User: Here is the target, a CYTH domain-containing protein from a Chloroflexota bacterium: MMMEIEVSFKIPNNKLFGKYYDCQCIGEYGIGIVSEHKVVDDYYDTINNDIWSAGYKLRLRHILNNHFVTIKSSKSNHPRFSVRNEFEFEIDEDIVDITRWKNAYAVHLLERIIENKVLELKFQLRQNRHIRDIYFEKVNVGILSLDVVRVFYDNLELDMFSILEVEIHNMNNLFILDEICNEIEDDGFCITHVAKLSRAAKAIEDYKSIRKNYVE

And here is the starting minibinder, 89 residues long: LKEKIKNSNPKELKKAVIELFEEAAKKSKSDTELQLKAKSLMDEVFKAVKESGNSDSLKVIVDIFMKVDKMLASDNFSKEAFRKFLSKL

This is the structural model for those sequences.
């Protein structure tokens, strides 16, 4: 289990995307070189969305030939920051089979939520993540990520958008996150509390609504 | 904190964990500070229980943490509501 402490921003335009892709610093904080990651995130739940209703998200993340299970808890109600507890562990399979997992806490948690119900793929996010380390006095204190996100449902691409994320490694450094957020907002970015998953859910709901009206 | 958690049987563990959340609530100056401290405390308790290697202790903290996470996410969350919630566990 680890804490995720982050802020998400809508990216206003390609010029500001380029600025944060190339910048060497944000305020007094040094920004490292970009590392690009192509990531496929498969989101799973029961037919009745029991995991989501319990306040959790279940993701199988694929990076090259590696597969990682992530379980995210509910967010805190902080006015600026998103704070969650999460579990992440590697598995050998490219599908979700709880009976094969080595993380006993994750198994106990999901067995309580889903009981004997079947997990199904709900949607997929395909992302190009551009990750850069954040330094304070040569110490790595967090990451900045410029993510290009594509939403897939029923093998259709329903939406594409860009998100800037800033994450810190330690709750004792909340003032660093606050200062970085001030610099980013001064450039005209807007904080969003409805980031990747909420936007994906809306795109899917809109698609289902259009399809239903067309067939009827 | 780690020593008490590692030495507790599952029944004693529940009481010890509730006391830790109550101490966090008493020391917190705001509802937001309490939420952050509670999430940090969940991580510390999990690490201590994992180090014990006791599977029954893991089941105990799964049950507690599901209820705590639900309480922390409530629209009606407050320090007082959280302390009342702890007293009913």
């Amino acid at each position: 289990m680890m804490m995720e402490i982050e802020v998400s921003f809508k990216i206003p335009n390609n010029k500001l995307f380029g600025k944060y892709y190339d910048c060497q610093c944000i305020g007094e904080y040094g920004i490292g070189i970009v590392s690009e990651h192509k990531v496929v995130d498969d989101y799973y739940d029961t037919i009745n969305n029991d995991i989501w209703s319990a306040g959790y998200k279940l993701r199988l993340r694929h990076i090259l030939n590696n597969h990682f299970v992530t379980i995210k808890s509910s967010k805190s109600n902080h006015p600026r920051f998103s704070v969650r507890n999460e579990f992440e562990f590697e598995i050998d399979e490219d599908i979700v089979d709880i009976t094969r997992w080595k993380n006993a806490y994750a198994v106990h948690l999901l067995e309580r939520i889903i009981e004997n119900k079947v997990l199904e793929l709900k949607f997929q996010l395909r992302q190009n993540r551009h990750i850069r380390d954040i330094y304070f006095e040569k110490v790595n204190v967090g990451i900045l990520s410029l993510d290009v996100v594509r939403v897939f449902y029923d093998n259709l691409e329903l939406d594409m958008f860009s998100i800037l994320e800033v994450e810190i490694h330690n709750m004792n450094n909340l003032f660093i996150l606050d200062e970085i957020c001030n610099e980013i907002e001064d450039d005209g970015f807007c904080i969003t509390h409805v980031a990747k998953l909420s936007r994906a859910a809306k795109a899917i709901e809109d698609y289902k609504s259009i399809r239903k009206n067309y067939v009827e | 904190l780690k020593e008490k958690i590692k030495n507790s049987n599952p029944k004693e563990l529940k009481k010890a964990v509730i006391e830790l959340f109550e101490e966090a609530a008493k020391k917190s100056k705001s509802d937001t500070e309490l939420q952050l401290k509670a999430k940090s405390l969940m991580d510390e308790v999990f690490k201590a229980v994992k180090e014990s290697g006791n599977s029954d202790s893991l089941k105990v903290i799964v049950d507690i943490f599901m209820k705590v996470d639900k309480m922390l996410a409530s629209d009606n969350f407050s320090k007082e509501a959280f302390r009342k919630f702890l007293s009913k566990l």

Where do they meet?

Advisor: The binder's third helix lies against the target's strands, around Met3, Val83 and Asn85, and its Ser74–His78 loop. The fourth follows a target helix bearing Tyr105, His108, Leu109 and Arg112. All structures and binding effects here are computed by a prediction model, not measured. Each round is compared with the reference, the best design so far.

User: Binder Lys59 rests against target His108. Is K59L likely to make the binder stickier?

Advisor: No, likely far less sticky. The variant has no reliable placement on the target. Lysine's long, charged side chain may suit this spot better than a branched hydrophobe.

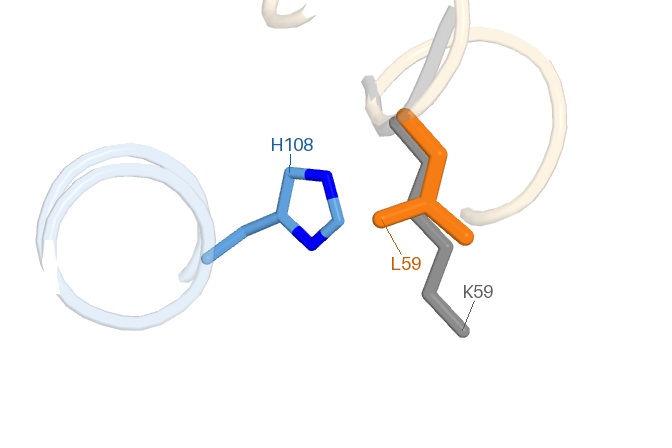
K59L beside target His108, with the old side chain gray, the new one orange and target residues blue. Dashes in these pictures mark polar contacts in a single prediction; the text follows the consensus of the predictions, so the two can differ.

User: Binder Phe65 touches target Met1 and Tyr105. Would F65L make the complex more or less stable?

Advisor: Much less stable, by prediction, with no trustworthy pose. Leucine is hydrophobic too, so the ring's size and flat face probably matter.

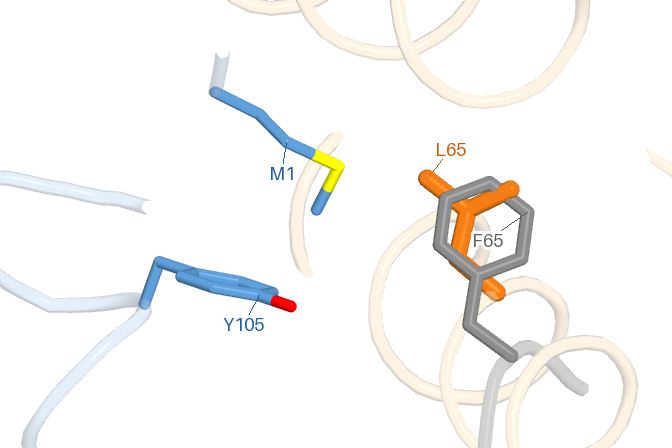
F65L with target Met1 and Tyr105.

User: Binder Leu36 contacts target Val83, and binder Asp69 hydrogen-bonds to target Tyr56. Can I order L36H with D69V without worrying about binding?

Advisor: No, predicted binding drops sharply, and the binder finds no convincing position. Histidine brings polarity to a greasy contact and valine cannot make the hydrogen bond; either could be responsible.

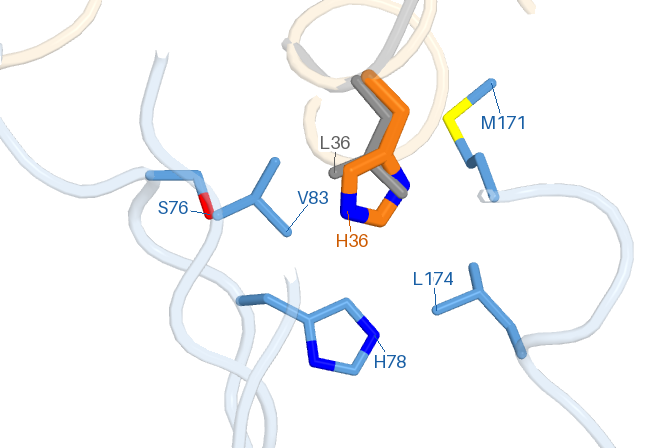
L36H, laid onto the earlier pose, near target Val83, Met171 and Leu174.

User: Binder Asp43 touches target Met1, and Asp69 has that Tyr56 bond. Is D43N with D69W better, worse or a tie?

Advisor: Far worse, as modelled, with no dependable pose. Tryptophan might crowd the space beside Tyr56, but both mutations remove a negative charge and their effects can't be separated.

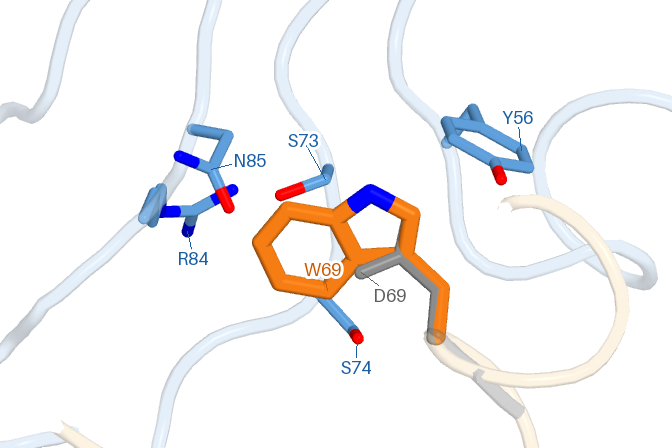
D69W, laid onto the earlier pose, near target Tyr56, Ser73 and Asn85.

User: Binder Lys39 hydrogen-bonds to the target's Ser74 backbone and to Asn85, and touches Ser76 and Val83. Binder Val62 meets target Tyr105, His108 and Leu109. I claim K39Q with V62W binds better. Agree?

Advisor: Disagree; it is predicted to bind far worse, and its placement is uncertain. Glutamine gives up lysine's reach and charge, while tryptophan may be too large for valine's niche.

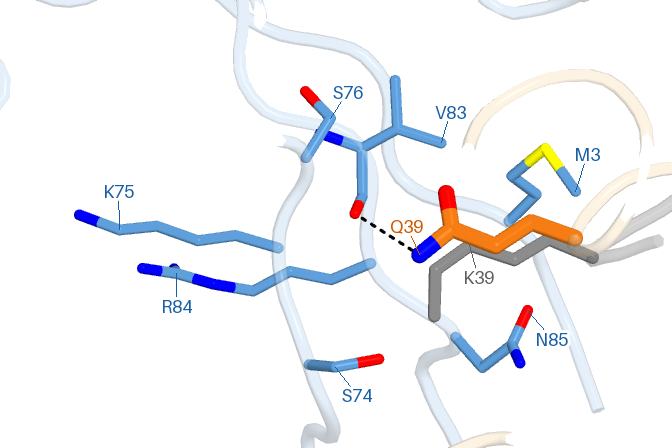
K39Q near target Ser74, Val83 and Asn85.

User: Binder Met66 lies against target Leu109, Arg112 and Ile113, while binder Ala73 grazes target Ser74. Does M66W with A73H help, hurt or do nothing?

Advisor: It hurts badly in the prediction, leaving no credible pose. Both mutations add rigid rings where a flexible or tiny side chain may fit more easily.

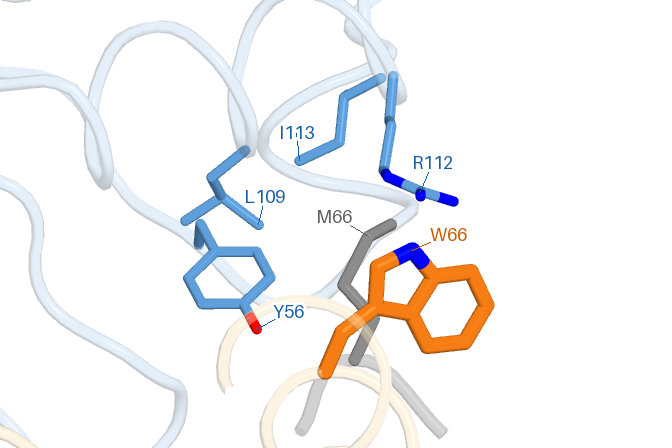
M66W near target Leu109, Arg112 and Ile113.

User: Back to binder Lys39, by target Ser74 and Asn85, and Val62, on the target helix. Is K39Y with V62L likely to be stickier?

Advisor: No, likely less sticky. Leu62 keeps valine's partners. Tyr39 bonds to the target's Val83 backbone, but the bonds from this position to Ser74 and Asn85 disappear. Losing them may outweigh the new contacts, though leucine could contribute.

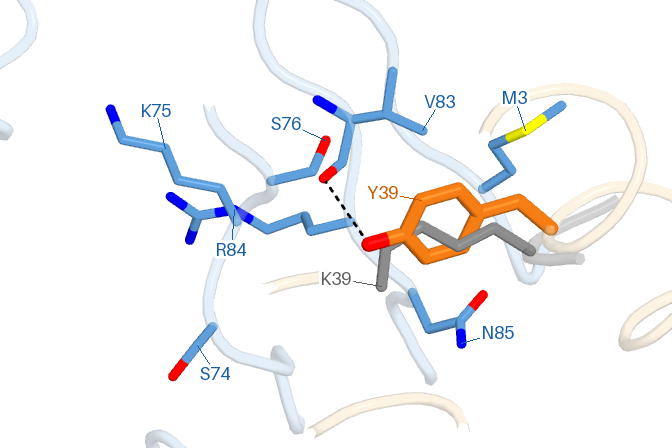
K39Y near target Ser74, Val83 and Asn85.

User: Binder Gln35 hydrogen-bonds to the target's Asn77 backbone. What would Q35I do to the complex's stability?

Advisor: The complex is predicted to be more stable, making this the new reference. Ile35 leans on target Ser76, binder Leu36 now reaches target Ile5 and Met171, and Lys39 reaches Met3. Snugger nonpolar packing seems to repay the lost bond.

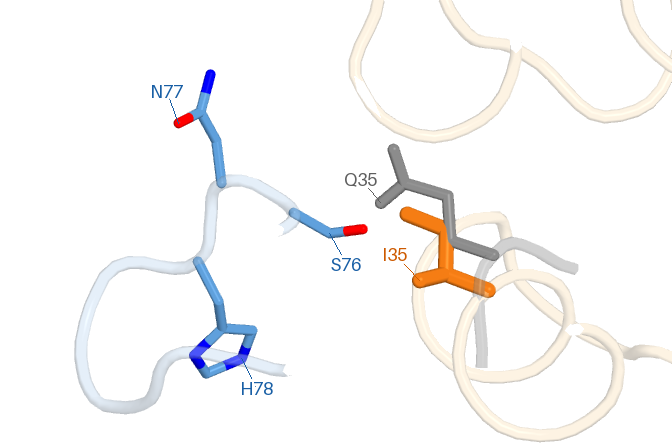
Q35I beside target Ser76, Asn77 and His78.

User: Binder Asp43 now touches target Met1, Met2 and Met3, with hydrogen bonds to the Met3 backbone and Asn85. Is D43E safe to order?

Advisor: Yes, predicted binding holds steady, so the reference stays. Glu43 keeps only Met1, suggesting that aspartate's bonds add little, though small gains elsewhere may compensate.

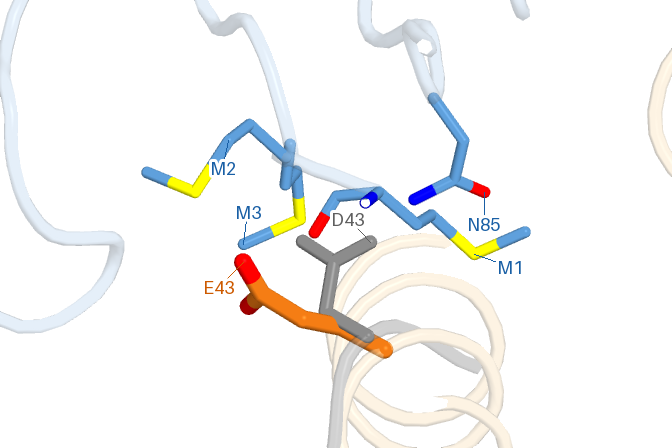
D43E near target Met1, Met2, Met3 and Asn85.

User: Binder Lys39 bonds to target Ser73, Ser74 and Asn85, and binder Phe46 contacts target Met1, Phe87 and Tyr105. How would you tag K39E with F46H?

Advisor: Far worse, by prediction, without a reliable pose. Glutamate can't donate lysine's side-chain hydrogen bonds, and histidine puts polarity into a hydrophobic cluster. Either may be costly.

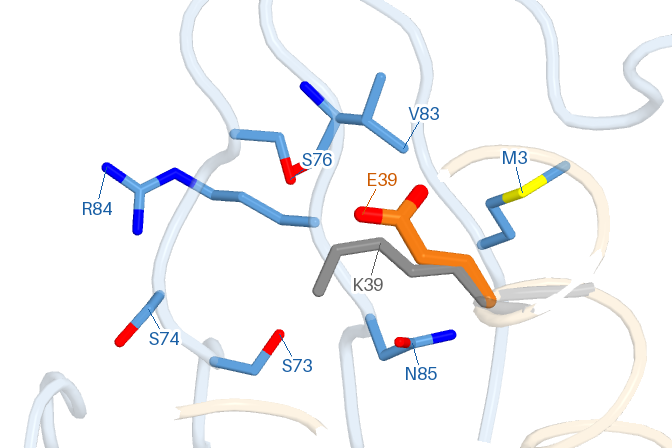
K39E, laid onto the earlier pose, near target Ser73, Ser74 and Asn85.

User: Binder Asp69 bonds to target Tyr56, and binder Leu72 just brushes target Ser76. Would you agree that D69K with L72Y binds better?

Advisor: No, it is expected to bind far worse, with no clear placement. Every replacement of Asp69 so far has fared badly, hinting that its carboxylate matters, but each came with a second mutation.

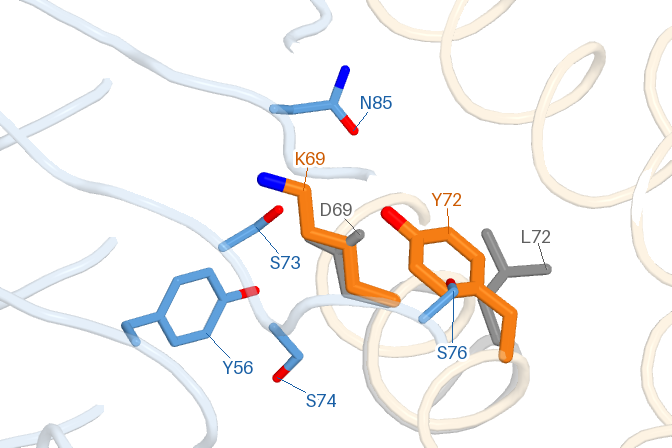
D69K and L72Y, laid onto the earlier pose, near target Tyr56 and Ser76.

User: Binder Asp43 sits by the target's first three methionines, and binder Asp63 forms a salt bridge with target Arg112. How do you rate D43V with D63Q?

Advisor: Neutral, as computed; the reference stands. Val43 touches only Met1, and Gln63 stays against Arg112 without the salt bridge. Neither charge looks essential, although new bonds to target Asn77 may offset a loss.

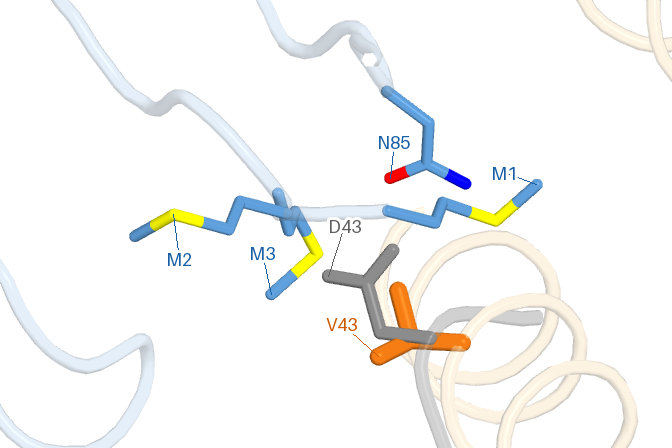
D43V near target Met1, Met2, Met3 and Asn85.

User: Binder Thr32 touches target His78, and Asp43 has its methionine and Asn85 contacts. Is T32F with D43E likely to be stickier?

Advisor: Yes, likely stickier, and both mutations enter the reference. Phe32 spans target His78, Phe81 and Val83, while Glu43 keeps the methionines but loses Asn85. Since D43E alone tied, the gain probably comes from the ring covering more hydrophobic surface.

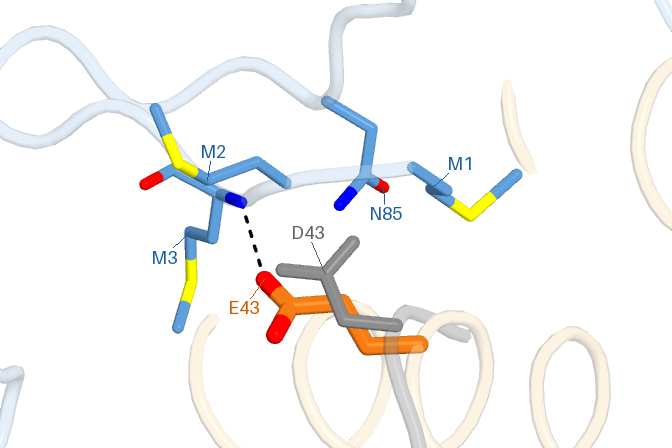
D43E, made alongside T32F, near target Met1, Met2, Met3 and Asn85.

User: Binder Leu36 nestles against target Ile5 and Val83. Would L36Y leave the complex more or less stable?

Advisor: Less stable, in the model. Tyr36 loses both partners and touches target Met171 instead. This spot seems to prefer a compact aliphatic side chain to a polar ring, which also fits the earlier histidine variant.

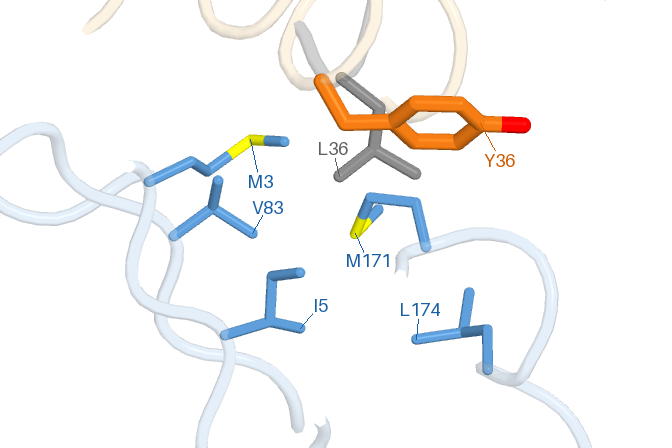
L36Y near target Ile5, Val83 and Met171.

User: Binder Leu58 contacts target Ala104, Tyr105 and His108, and Leu72 skims target Ser76. Can I order L58R with L72I without losing binding?

Advisor: No, binding likely drops. Arg58 loses His108, Ile72 makes no lasting contact, and binder Phe65 slips off Tyr105. Looser packing along the target helix may explain it, but neither mutation is isolated.

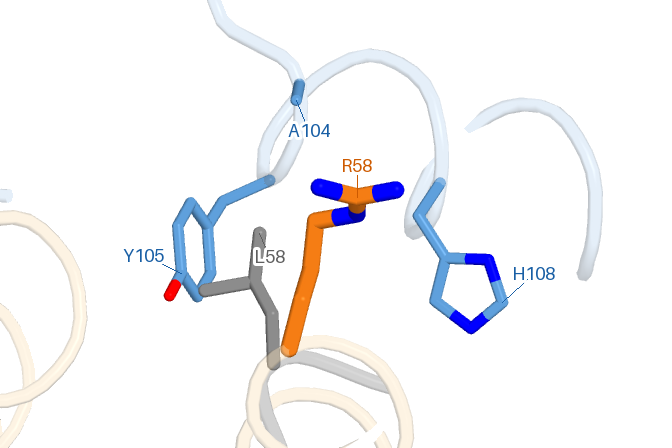
L58R near target Ala104, Tyr105 and His108.

User: Binder Lys39 currently rests on target Met3, Val83, Arg84 and Asn85, while binder Ser55 has no stable contact. Is K39R with S55D better, worse or a tie?

Advisor: Better, by prediction, and both are carried forward. Arg39 keeps that packing and hydrogen-bonds to target Ser73, Ser76, Asn85 and the Ser74 backbone. Asp55 adds a bond to target His108. Arginine's several donors plausibly suit this oxygen-rich site, but either mutation could supply the gain.

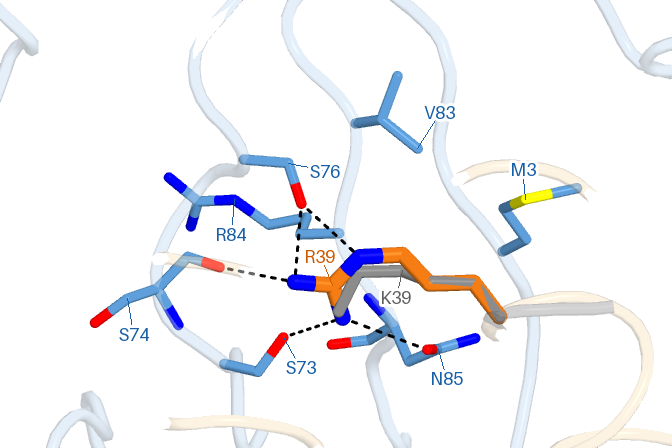
K39R near target Ser73, Ser74, Ser76 and Asn85.

User: Binder Phe46 sits among target Met1, Phe87 and Tyr105. My claim is that F46V binds better. Agree?

Advisor: Disagree; predicted binding is about equal, so Phe46 stays. Val46 loses Phe87 but keeps Met1 and Tyr105, so a smaller hydrophobe seems sufficient.

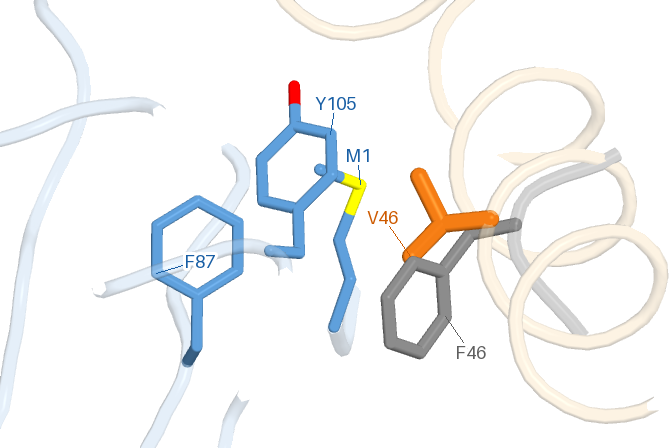
F46V near target Met1, Phe87 and Tyr105.

User: Which design is best overall?

Advisor: The one carrying T32F, Q35I, K39R, D43E and S55D, with a confidently modelled interface and far better predicted binding than the start: LKEKIKNSNPKELKKAVIELFEEAAKKSKSDFELILKARSLMEEVFKAVKESGNDDSLKVIVDIFMKVDKMLASDNFSKEAFRKFLSKL

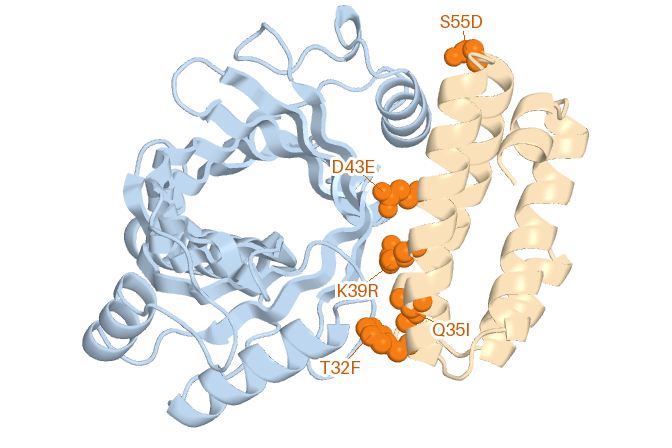
The final complex, with the target pale blue, the binder pale orange and changed side chains as orange spheres.

User: So what does this target want from a binder?

Advisor: On the binder's third helix, the predictions favor hydrophobic packing: Phe32 against target His78, Phe81 and Val83, Ile35 against Ser76, and Leu36 against Ile5 and Val83. Position 39 appears to suit a long, positive hydrogen-bond donor facing the target's serines and Asn85. Position 43 accepts aspartate, glutamate or valine, and 46 accepts phenylalanine or valine.

On the fourth helix, they favor keeping Lys59 by target His108 and Phe65 on Met1 and Tyr105. Paired mutations give weaker support for Asp55 at His108, for Leu58, Val62 and Met66 along the target helix, and for Asp69 at Tyr56. The salt bridge from binder Asp63 looks dispensable.

Avoid leucine at 59 or 65 and polar rings at 36, and be wary of tryptophan at 62, 66 or 69 and of losing the positive charge at 39.